# Tuning a minibinder against a Kryptonia DUF4258 protein

The target, a DUF4258 domain-containing protein from Candidatus Kryptonia, poses a problem of mixed chemistry. Its site combines greasy strand and loop residues with helices rich in arginine and lysine, so our 89-residue helical minibinder has to cover nonpolar surface while accommodating the charges around it. All structures here are computed, and the effects on binding are estimates that no experiment has tested.

Target sequence: MKLTTHALNRMSQRRISDELLNLALKYGFVVYNAGAKFIFVRKKDIPEDMPRAIAERVEGIVIVMNPIDGTILTVYKNKNALKEIKRKLKRYEGRTPRRKYKLSEVL

Starting binder: MSKEQVRISLKATVNAIEFEYGEIGEEEVEGLLVEDFEKLGYPESEEFIEKMKELHREAKKKGKKGSKEEVDEIFARMRELVDEFMASQ

Computed backbone of the complex, before any changes:
């Protein structure tokens, strides 16, 4: 697993540990948008037996990845990121929803 | 690495910039792009990088005014620049 210098700095600034990153990678929902791979942790993706304190910290983690080599470009936290990701996919395509091909398309 | 893979990698980097544009500076934009070219083994273009930094500055300005539509258009322009850059290669 490879991270950019930028991603490492953002994890430090946002207090996202390697443990939280690994949990997000394991449980996160995958979305492809405008050429990037996004991993977004939804509340429903979190196992019920995960300690609540950890679950609260992992919910809403967003990982932006290069879809070719899996390099993590940045990491941030935003529980509303999926809405914004979907909005930008629709705008980039110039269409209302329904081109399934872009929301989860692989190269 | 193929031209198509380079195009995809650069667009992924534009996506990363887009989601954080108000929190990062031009040096971070440049760093991401330079690291991209280095990883890809592709000749970096000072002209391309400077155009991207200029668009990032404009996005920050428009975002401060709350113009979400204009910010979206600036990032659409960044993606067009990727396509134009790759076409010139």
């Amino acid at each position: 697993m490879k991270l950019t210098t930028h991603a490492l700095n953002r994890m430090s600034q946002r207090r996202i540990s390697d443990e939280l990153l690994n949990l997000a990678l394991k449980y996160g929902f995958v979305v492809y948008n405008a050429g990037a791979k996004f991993i977004f942790v939804r509340k429903k993706d979190i196992p019920e037996d995960m300690p609540r304190a950890i679950a609260e910290r992992v919910e809403g983690i967003v990982i932006v990845m290069n879809p070719i080599d899996g390099t993590i470009l940045t990491v941030y936290k935003n529980k509303n990121a999926l809405k914004e990701i979907k909005r930008k996919l629709k705008r980039y395509e110039g269409r209302t929803p329904r081109r399934k091909y872009k929301l989860s398309e692989v190269l | 690495m193929s031209k198509e893979q380079v195009r995809i990698s650069l667009k992924a980097t534009v996506n990363a910039i887009e989601f954080e544009y108000g929190e990062i500076g031009e040096e971070e934009v440049e760093g991401l792009l330079v690291e991209d070219f280095e990883k890809l083994g592709y000749p970096e273009s000072e002209e391309f990088i400077e155009k991207m930094k200029e668009l990032h500055r404009e996005a920050k300005k428009k975002g401060k005014k709350g113009s979400k539509e204009e910010v979206d258009e600036i990032f659409a322009r960044m993606r067009e620049l990727v396509d134009e850059f790759m076409a010139s290669q």

At the start, the binder's helix 1 runs across the target's strands, helix 2 lies against the N-terminal region, and helix 4 meets the basic stretch around the target's Arg87. Each round modifies the best design so far and is judged against it.

## Round 1: I8L and L32F

If I8L and L32F are applied, binding is predicted to stay about flat. Position 8, in helix 1, keeps the target's Ile68 but loses Pro67, while position 32, in helix 2, keeps His6 but loses Thr4. Both remain hydrophobic, which may explain the tolerance. We keep the starting design.

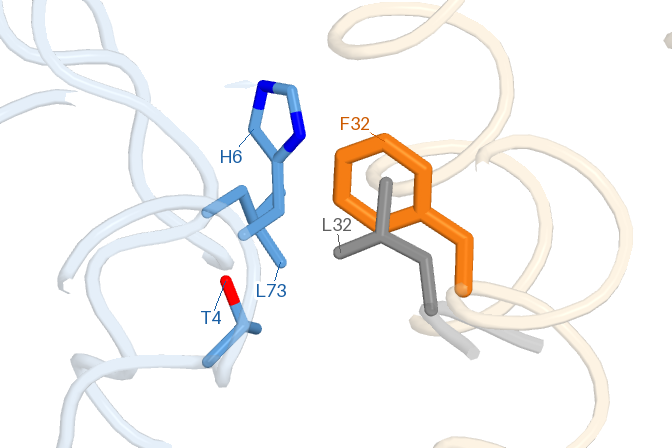
L32F beside the target's Thr4, His6 and Leu73, with the old side chain gray, the new one orange and target residues blue. These views use one predicted model apiece and draw its polar contacts as dashes; the discussion ignores those that don't recur across predictions.

## Round 2: E20L and D72E

Predicted binding under E20L and D72E is severely impaired, and the binder finds no reliable placement. Its Glu20, in helix 1, had hydrogen-bonded to the target's His6 and Thr74 and paired with Arg10 and Arg14. Its Asp72, in helix 4, had paired with the target's Arg87, Lys88 and Arg91. This round cannot divide the blame, and both changes are dropped.

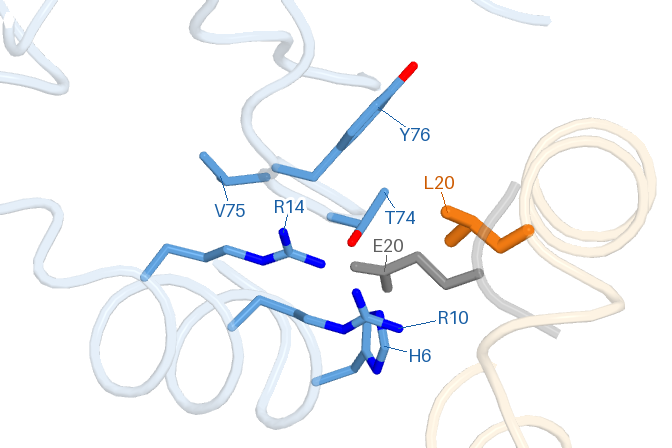
E20L with the target's His6, Arg10, Arg14, Thr74 and Tyr76.

## Round 3: K11D

K11D renders the binder more potent in the prediction. Lys11, in helix 1, only grazed the target's Ala34, whereas the aspartate forms a salt bridge with the target's Arg95. Reversing the charge plausibly suits this basic neighborhood, even though the binder's Arg7 and Arg79 now sit near Arg95 too. K11D is carried forward.

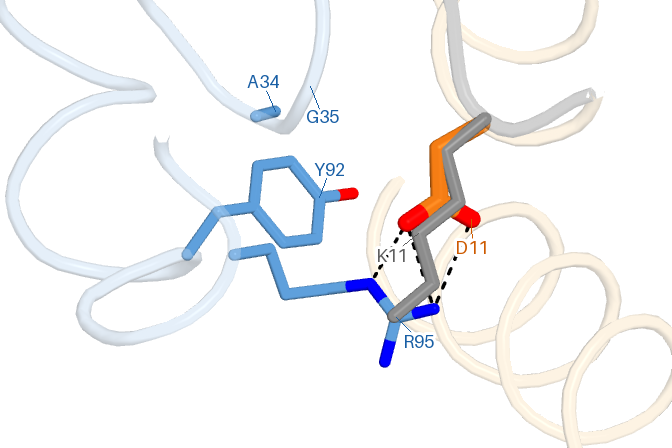
K11D with the target's Ala34, Gly35, Tyr92 and Arg95.

## Round 4: G31Q

With G31Q, we expect binding to stay much the same. The helix 2 glycine had no lasting contact, and glutamine reaches the target's Thr5. The binder's Glu35 meanwhile trades packing on the target's Thr4 for a hydrogen bond to Thr5. The rearrangement brings no evident gain, so Gly31 stays.

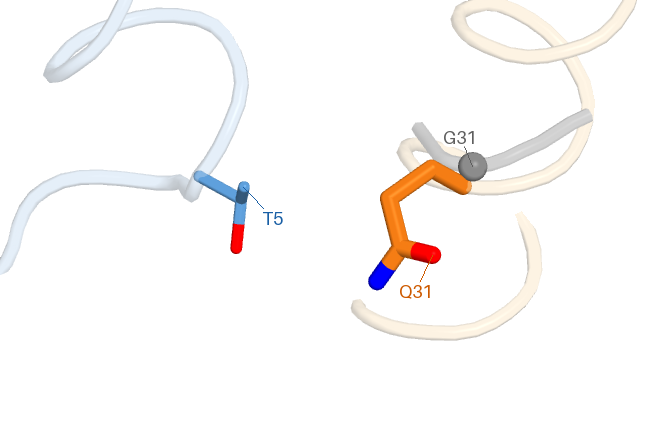
G31Q beside the target's Thr5.

## Round 5: G22E

Modeled binding under G22E is much weaker. Where the helix 1 glycine made no persistent contact, glutamate pairs with the target's Lys88, Arg91 and Arg95. But the whole binder shifts, its Asp11 losing the target's Arg95 and its Ile8 leaving Pro67. The new salt bridges seem to come at the price of a poorer overall fit, and we discard the change.

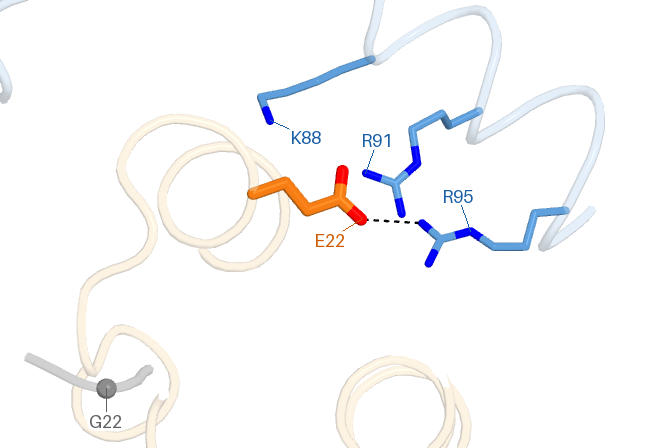
G22E with the target's Lys88, Arg91 and Arg95, the old binder superimposed on the new pose.

## Round 6: D36Q and L40Y

D36Q and L40Y leave the binder about as potent as before in the models. Neither helix 2 position had engaged the target consistently. Now Gln36 brushes the target's Thr4 and Leu73, and Tyr40 hydrogen-bonds to its Asp69. Losses along helix 1, including the bond from Ser9 to the target's Asn66, may cancel these gains. The pair is not kept.

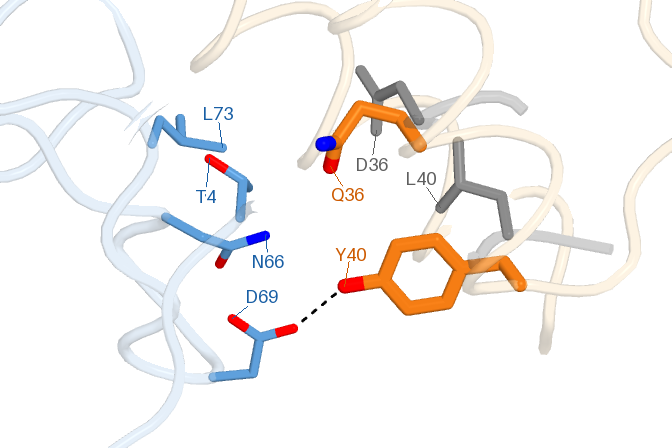
L40Y and D36Q with the target's Thr4, Asn66, Asp69 and Leu73.

## Round 7: E20L

If E20L is applied alone, predicted binding falls steeply, again with no dependable pose. Leucine might mimic the glutamate's packing on the target's Thr74 and Tyr76, but it cannot hydrogen-bond to His6 and Thr74 or balance Arg10 and Arg14. I read the binder's Glu20 as a polar anchor, and it stays.

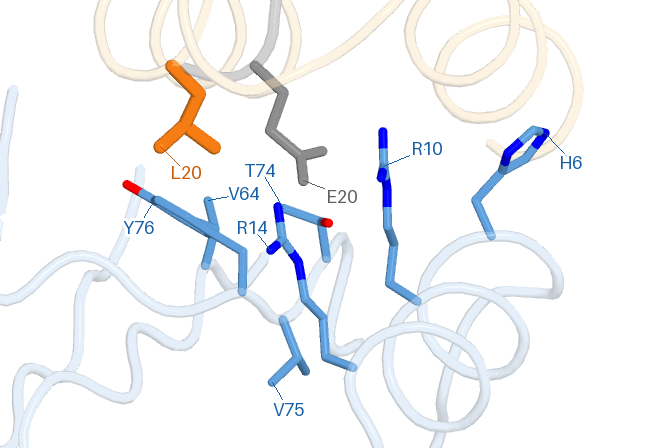
E20L among the target's His6, Arg10, Arg14, Val64, Thr74 and Tyr76.

## Round 8: D11E

Computed binding under D11E is essentially preserved. The longer acid exchanges the target's Arg95 for Arg98 and Arg99. With several arginines within reach, charge probably matters more here than length. We retain Asp11.

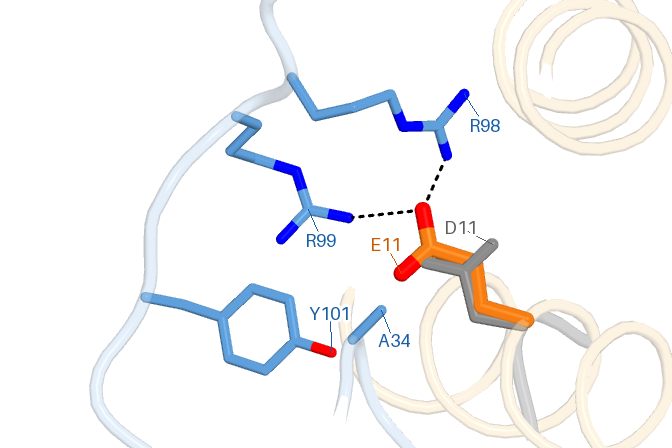
D11E with the target's Ala34, Arg98, Arg99 and Tyr101, the old binder superimposed on the new pose.

## Round 9: A12V and K39H

A12V and K39H render the binder far less potent by prediction, and no convincing complex emerges. Ala12, in helix 1, had rested on the target's Ala36, where a branched valine may not fit. Lys39, in helix 2, had paired with the target's Asp69, a job that a shorter, mostly neutral histidine would do poorly. Either could be responsible, and neither is kept.

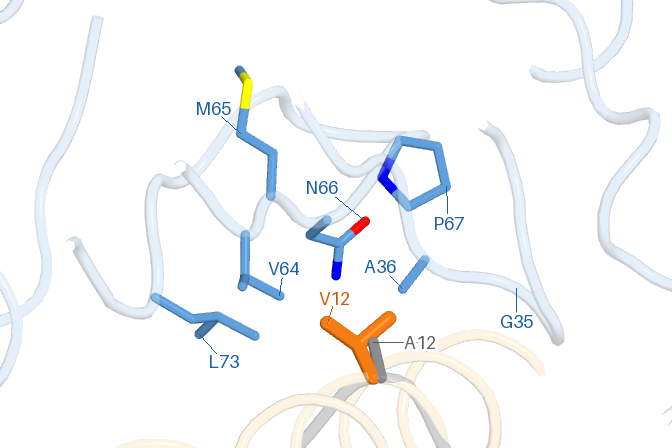
A12V with the target's Gly35, Ala36, Val64, Asn66, Pro67 and Leu73.

## Round 10: E28H

With E28H, binding is expected to go down. The helix 2 glutamate hardly met the target's His6, while histidine packs against it and forms a hydrogen bond. Those contacts do not explain the decline, though removing an acid near the target's Arg10 might. Glu28 stays.

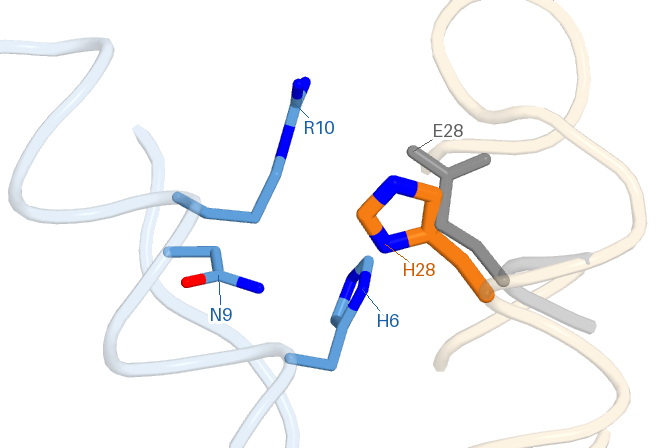
E28H with the target's His6, Asn9 and Arg10.

## Round 11: E23L

Predicted binding under E23L is impaired. Glu23, in helix 1, had a salt bridge to the target's Arg14 and a backbone hydrogen bond with Arg10, and leucine only skims these residues. This arginine-lined edge appears to want an acid, so we keep the glutamate.

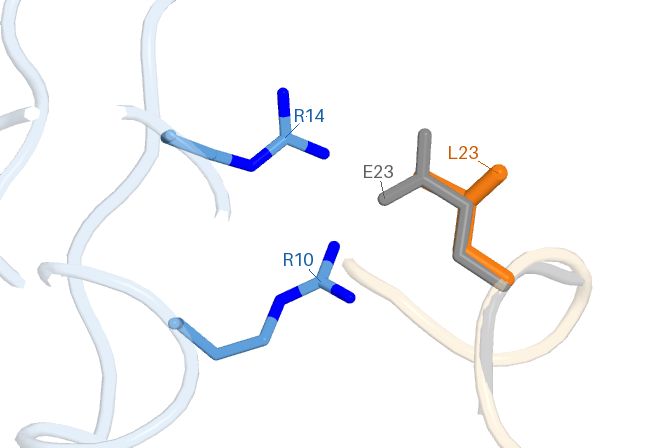
E23L beside the target's Arg10 and Arg14.

## Round 12: K39E

K39E makes the binder a much weaker partner in the models. The lysine's salt bridge to the target's Asp69 gives way to one with Lys2, and the binder's Asp11 loses the target's Arg95. An acid probably sits badly near Asp69, and the substitute pairing does not compensate. The change is rejected.

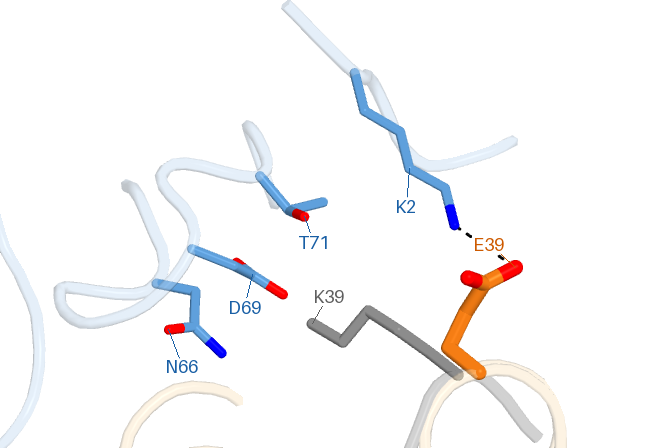
K39E with the target's Lys2, Asn66, Asp69 and Thr71.

## Round 13: K39W

If K39W is applied, computed binding drops sharply. Tryptophan packs against the target's Lys2 and gives up Asp69. Since a neutral ring suffers as the acid did, repulsion cannot be the whole story, and the position seems to favor a flexible, positive side chain. Lys39 remains.

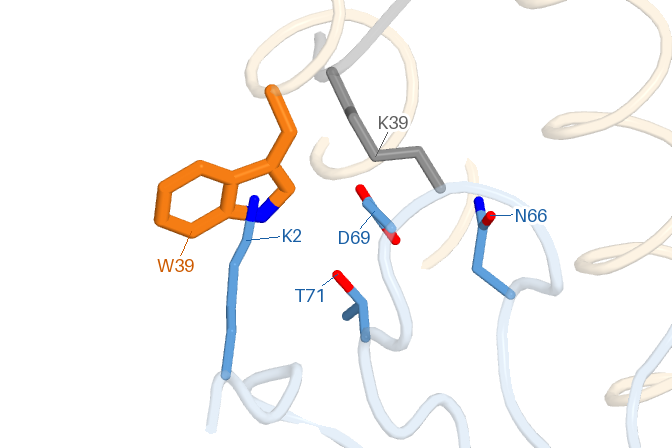
K39W with the target's Lys2, Asn66, Asp69 and Thr71.

## Round 14: D72E

Binding under D72E alone is predicted to weaken. Aspartate paired with the target's Arg87 and Lys88, whereas glutamate pairs with Arg87 and Arg91. Elsewhere the binder's Asp11 loses the target's Arg95, and its Glu18 slips off Tyr92. The charge is unchanged, so the extra methylene may be disturbing how the binder seats. We keep Asp72.

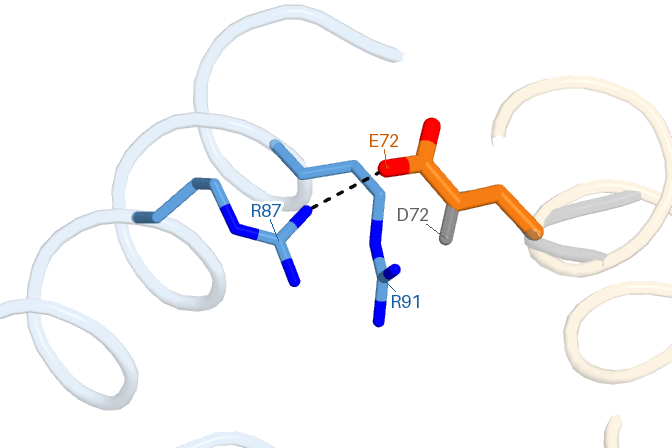
D72E with the target's Arg87 and Arg91, the old binder superimposed on the new pose.

## Round 15: F19A

F19A renders the binder neither clearly more nor less potent in the prediction. The helix 1 phenylalanine lay against the target's Phe38, Tyr76, Glu84 and Ile85, and alanine retains only Tyr76. The contacts do not tell us why so much packing can go at so little cost. With nothing gained, Phe19 stays.

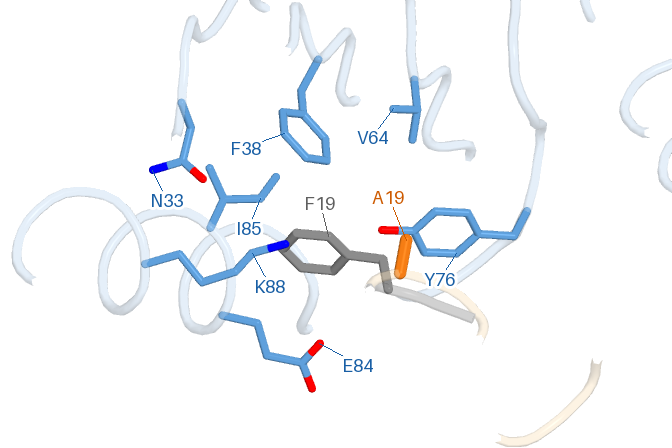
F19A with the target's Phe38, Tyr76, Glu84, Ile85 and Lys88.

## Round 16: E18I and E23M

With E18I and E23M together, modeled binding goes down. Glu18, in helix 1, had a salt bridge to the target's Lys88 and a hydrogen bond to Tyr92, while isoleucine scarcely reaches Lys88. Methionine at 23 forfeits the bridge to the target's Arg14. That echoes E23L and could account for the decline, so the isoleucine's effect is unresolved. Both are dropped.

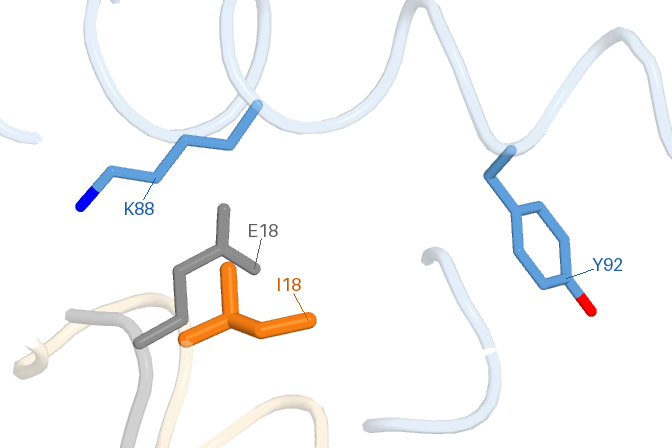
E18I beside the target's Lys88 and Tyr92.

## Round 17: N15A and D36Q

Predicted binding under N15A and D36Q is greatly improved. Asn15, in helix 1, had hydrogen-bonded to the target's backbone at Asn33 and Ala34 and packed on Ala36 and Phe38. Alanine simply rests on Ala34. Gln36 lightly touches the target's Asn66 and Leu73, where aspartate had no stable contact. The binder's Glu28 gains a salt bridge to the target's Arg10, although its Lys39 lets go of Asp69.

A smaller residue may let helix 1 settle more comfortably, and D36Q brought no gain alongside L40Y. Still, neither change is tested alone, so the credit goes to the pair, and both are carried forward.

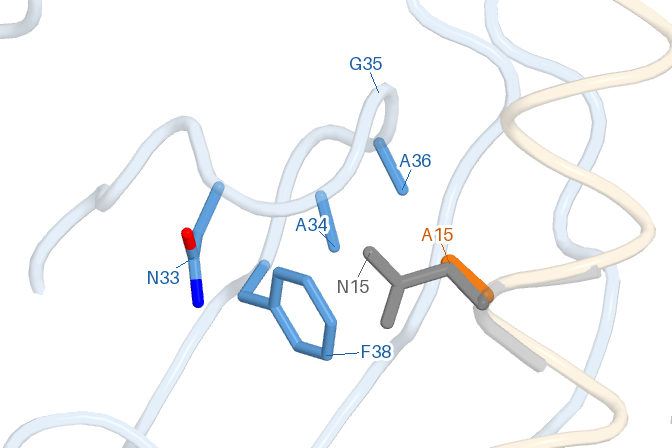
N15A with the target's Asn33, Ala34, Gly35, Ala36 and Phe38.

## Round 18: E18R

E18R renders the binder more potent, according to the models. The glutamate's salt bridge to the target's Lys88 disappears, and arginine packs on Leu89 despite lying near the like-charged Arg87. The binder's Asp72 and Phe75 also come to rest on Leu89. Covering this leucine plausibly outweighs the electrostatic cost, and we keep E18R.

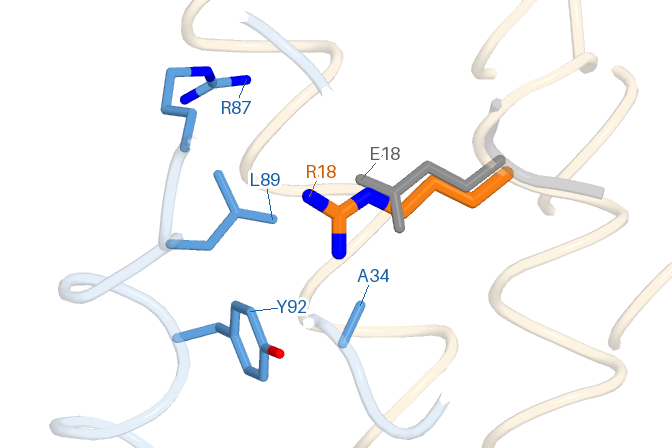
E18R with the target's Ala34, Arg87, Leu89 and Tyr92, the old binder superimposed on the new pose.

## Round 19: F75T

If F75T is applied, binding is expected to decline. The helix 4 phenylalanine packed on the target's Leu89, which the small, polar threonine can only graze. This supports the idea that covering Leu89 is useful, and Phe75 stays.

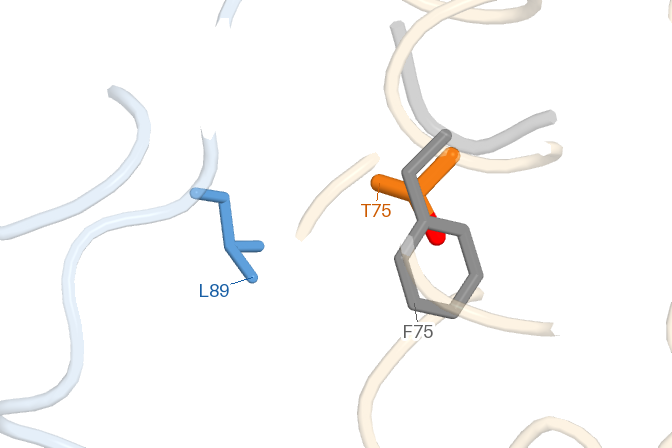
F75T beside the target's Leu89.

## The resulting design

The best design overall comes from round 18 and carries K11D, N15A, E18R and D36Q. Its interface is modeled with confidence, and its predicted binding is far stronger than at the start.

Final binder: MSKEQVRISLDATVAAIRFEYGEIGEEEVEGLLVEQFEKLGYPESEEFIEKMKELHREAKKKGKKGSKEEVDEIFARMRELVDEFMASQ

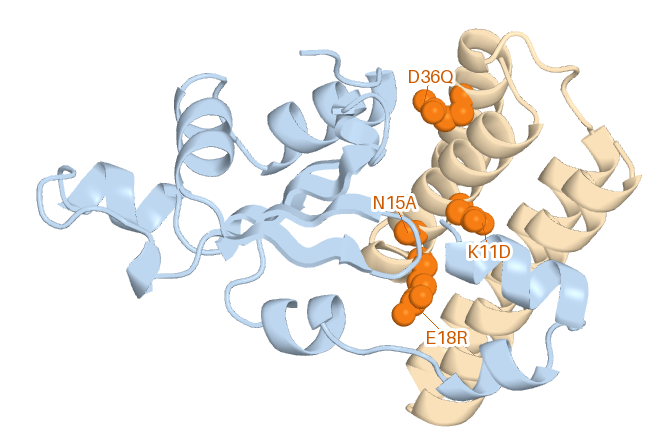
The final complex, with the target pale blue, the binder pale orange and side chains that differ from the start as orange spheres.

## What this target wants from a binder

The predictions favor acids at binder positions 20 and 23, facing the target's Arg10 and Arg14, with Glu20 also hydrogen-bonding to Thr74. They prefer lysine at 39, against the target's Asp69 and Thr71, and aspartate over glutamate at 72, against Arg87. Glutamate is preferred to histidine at 28. Either acid serves at 11, although Asp11 has no steady contact in the final model.

Across the target's strands and the adjoining loop, the favored design presents small residues, Ala12, Ala15 and Ala16, with the benefit of Ala15 seen only together with Gln36. Around the target's Leu89, it offers long or aromatic side chains, Arg18 and Phe75. Binder positions 8, 19, 31 and 32 appear more forgiving.

The models argue against hydrophobic replacements at 20 and 23, an acid or bulky ring at 39, glutamate in place of Gly22, and a small polar residue at 75. A new salt bridge or hydrogen bond is not enough to improve predicted binding here, and has to be judged by how the rest of the binder sits.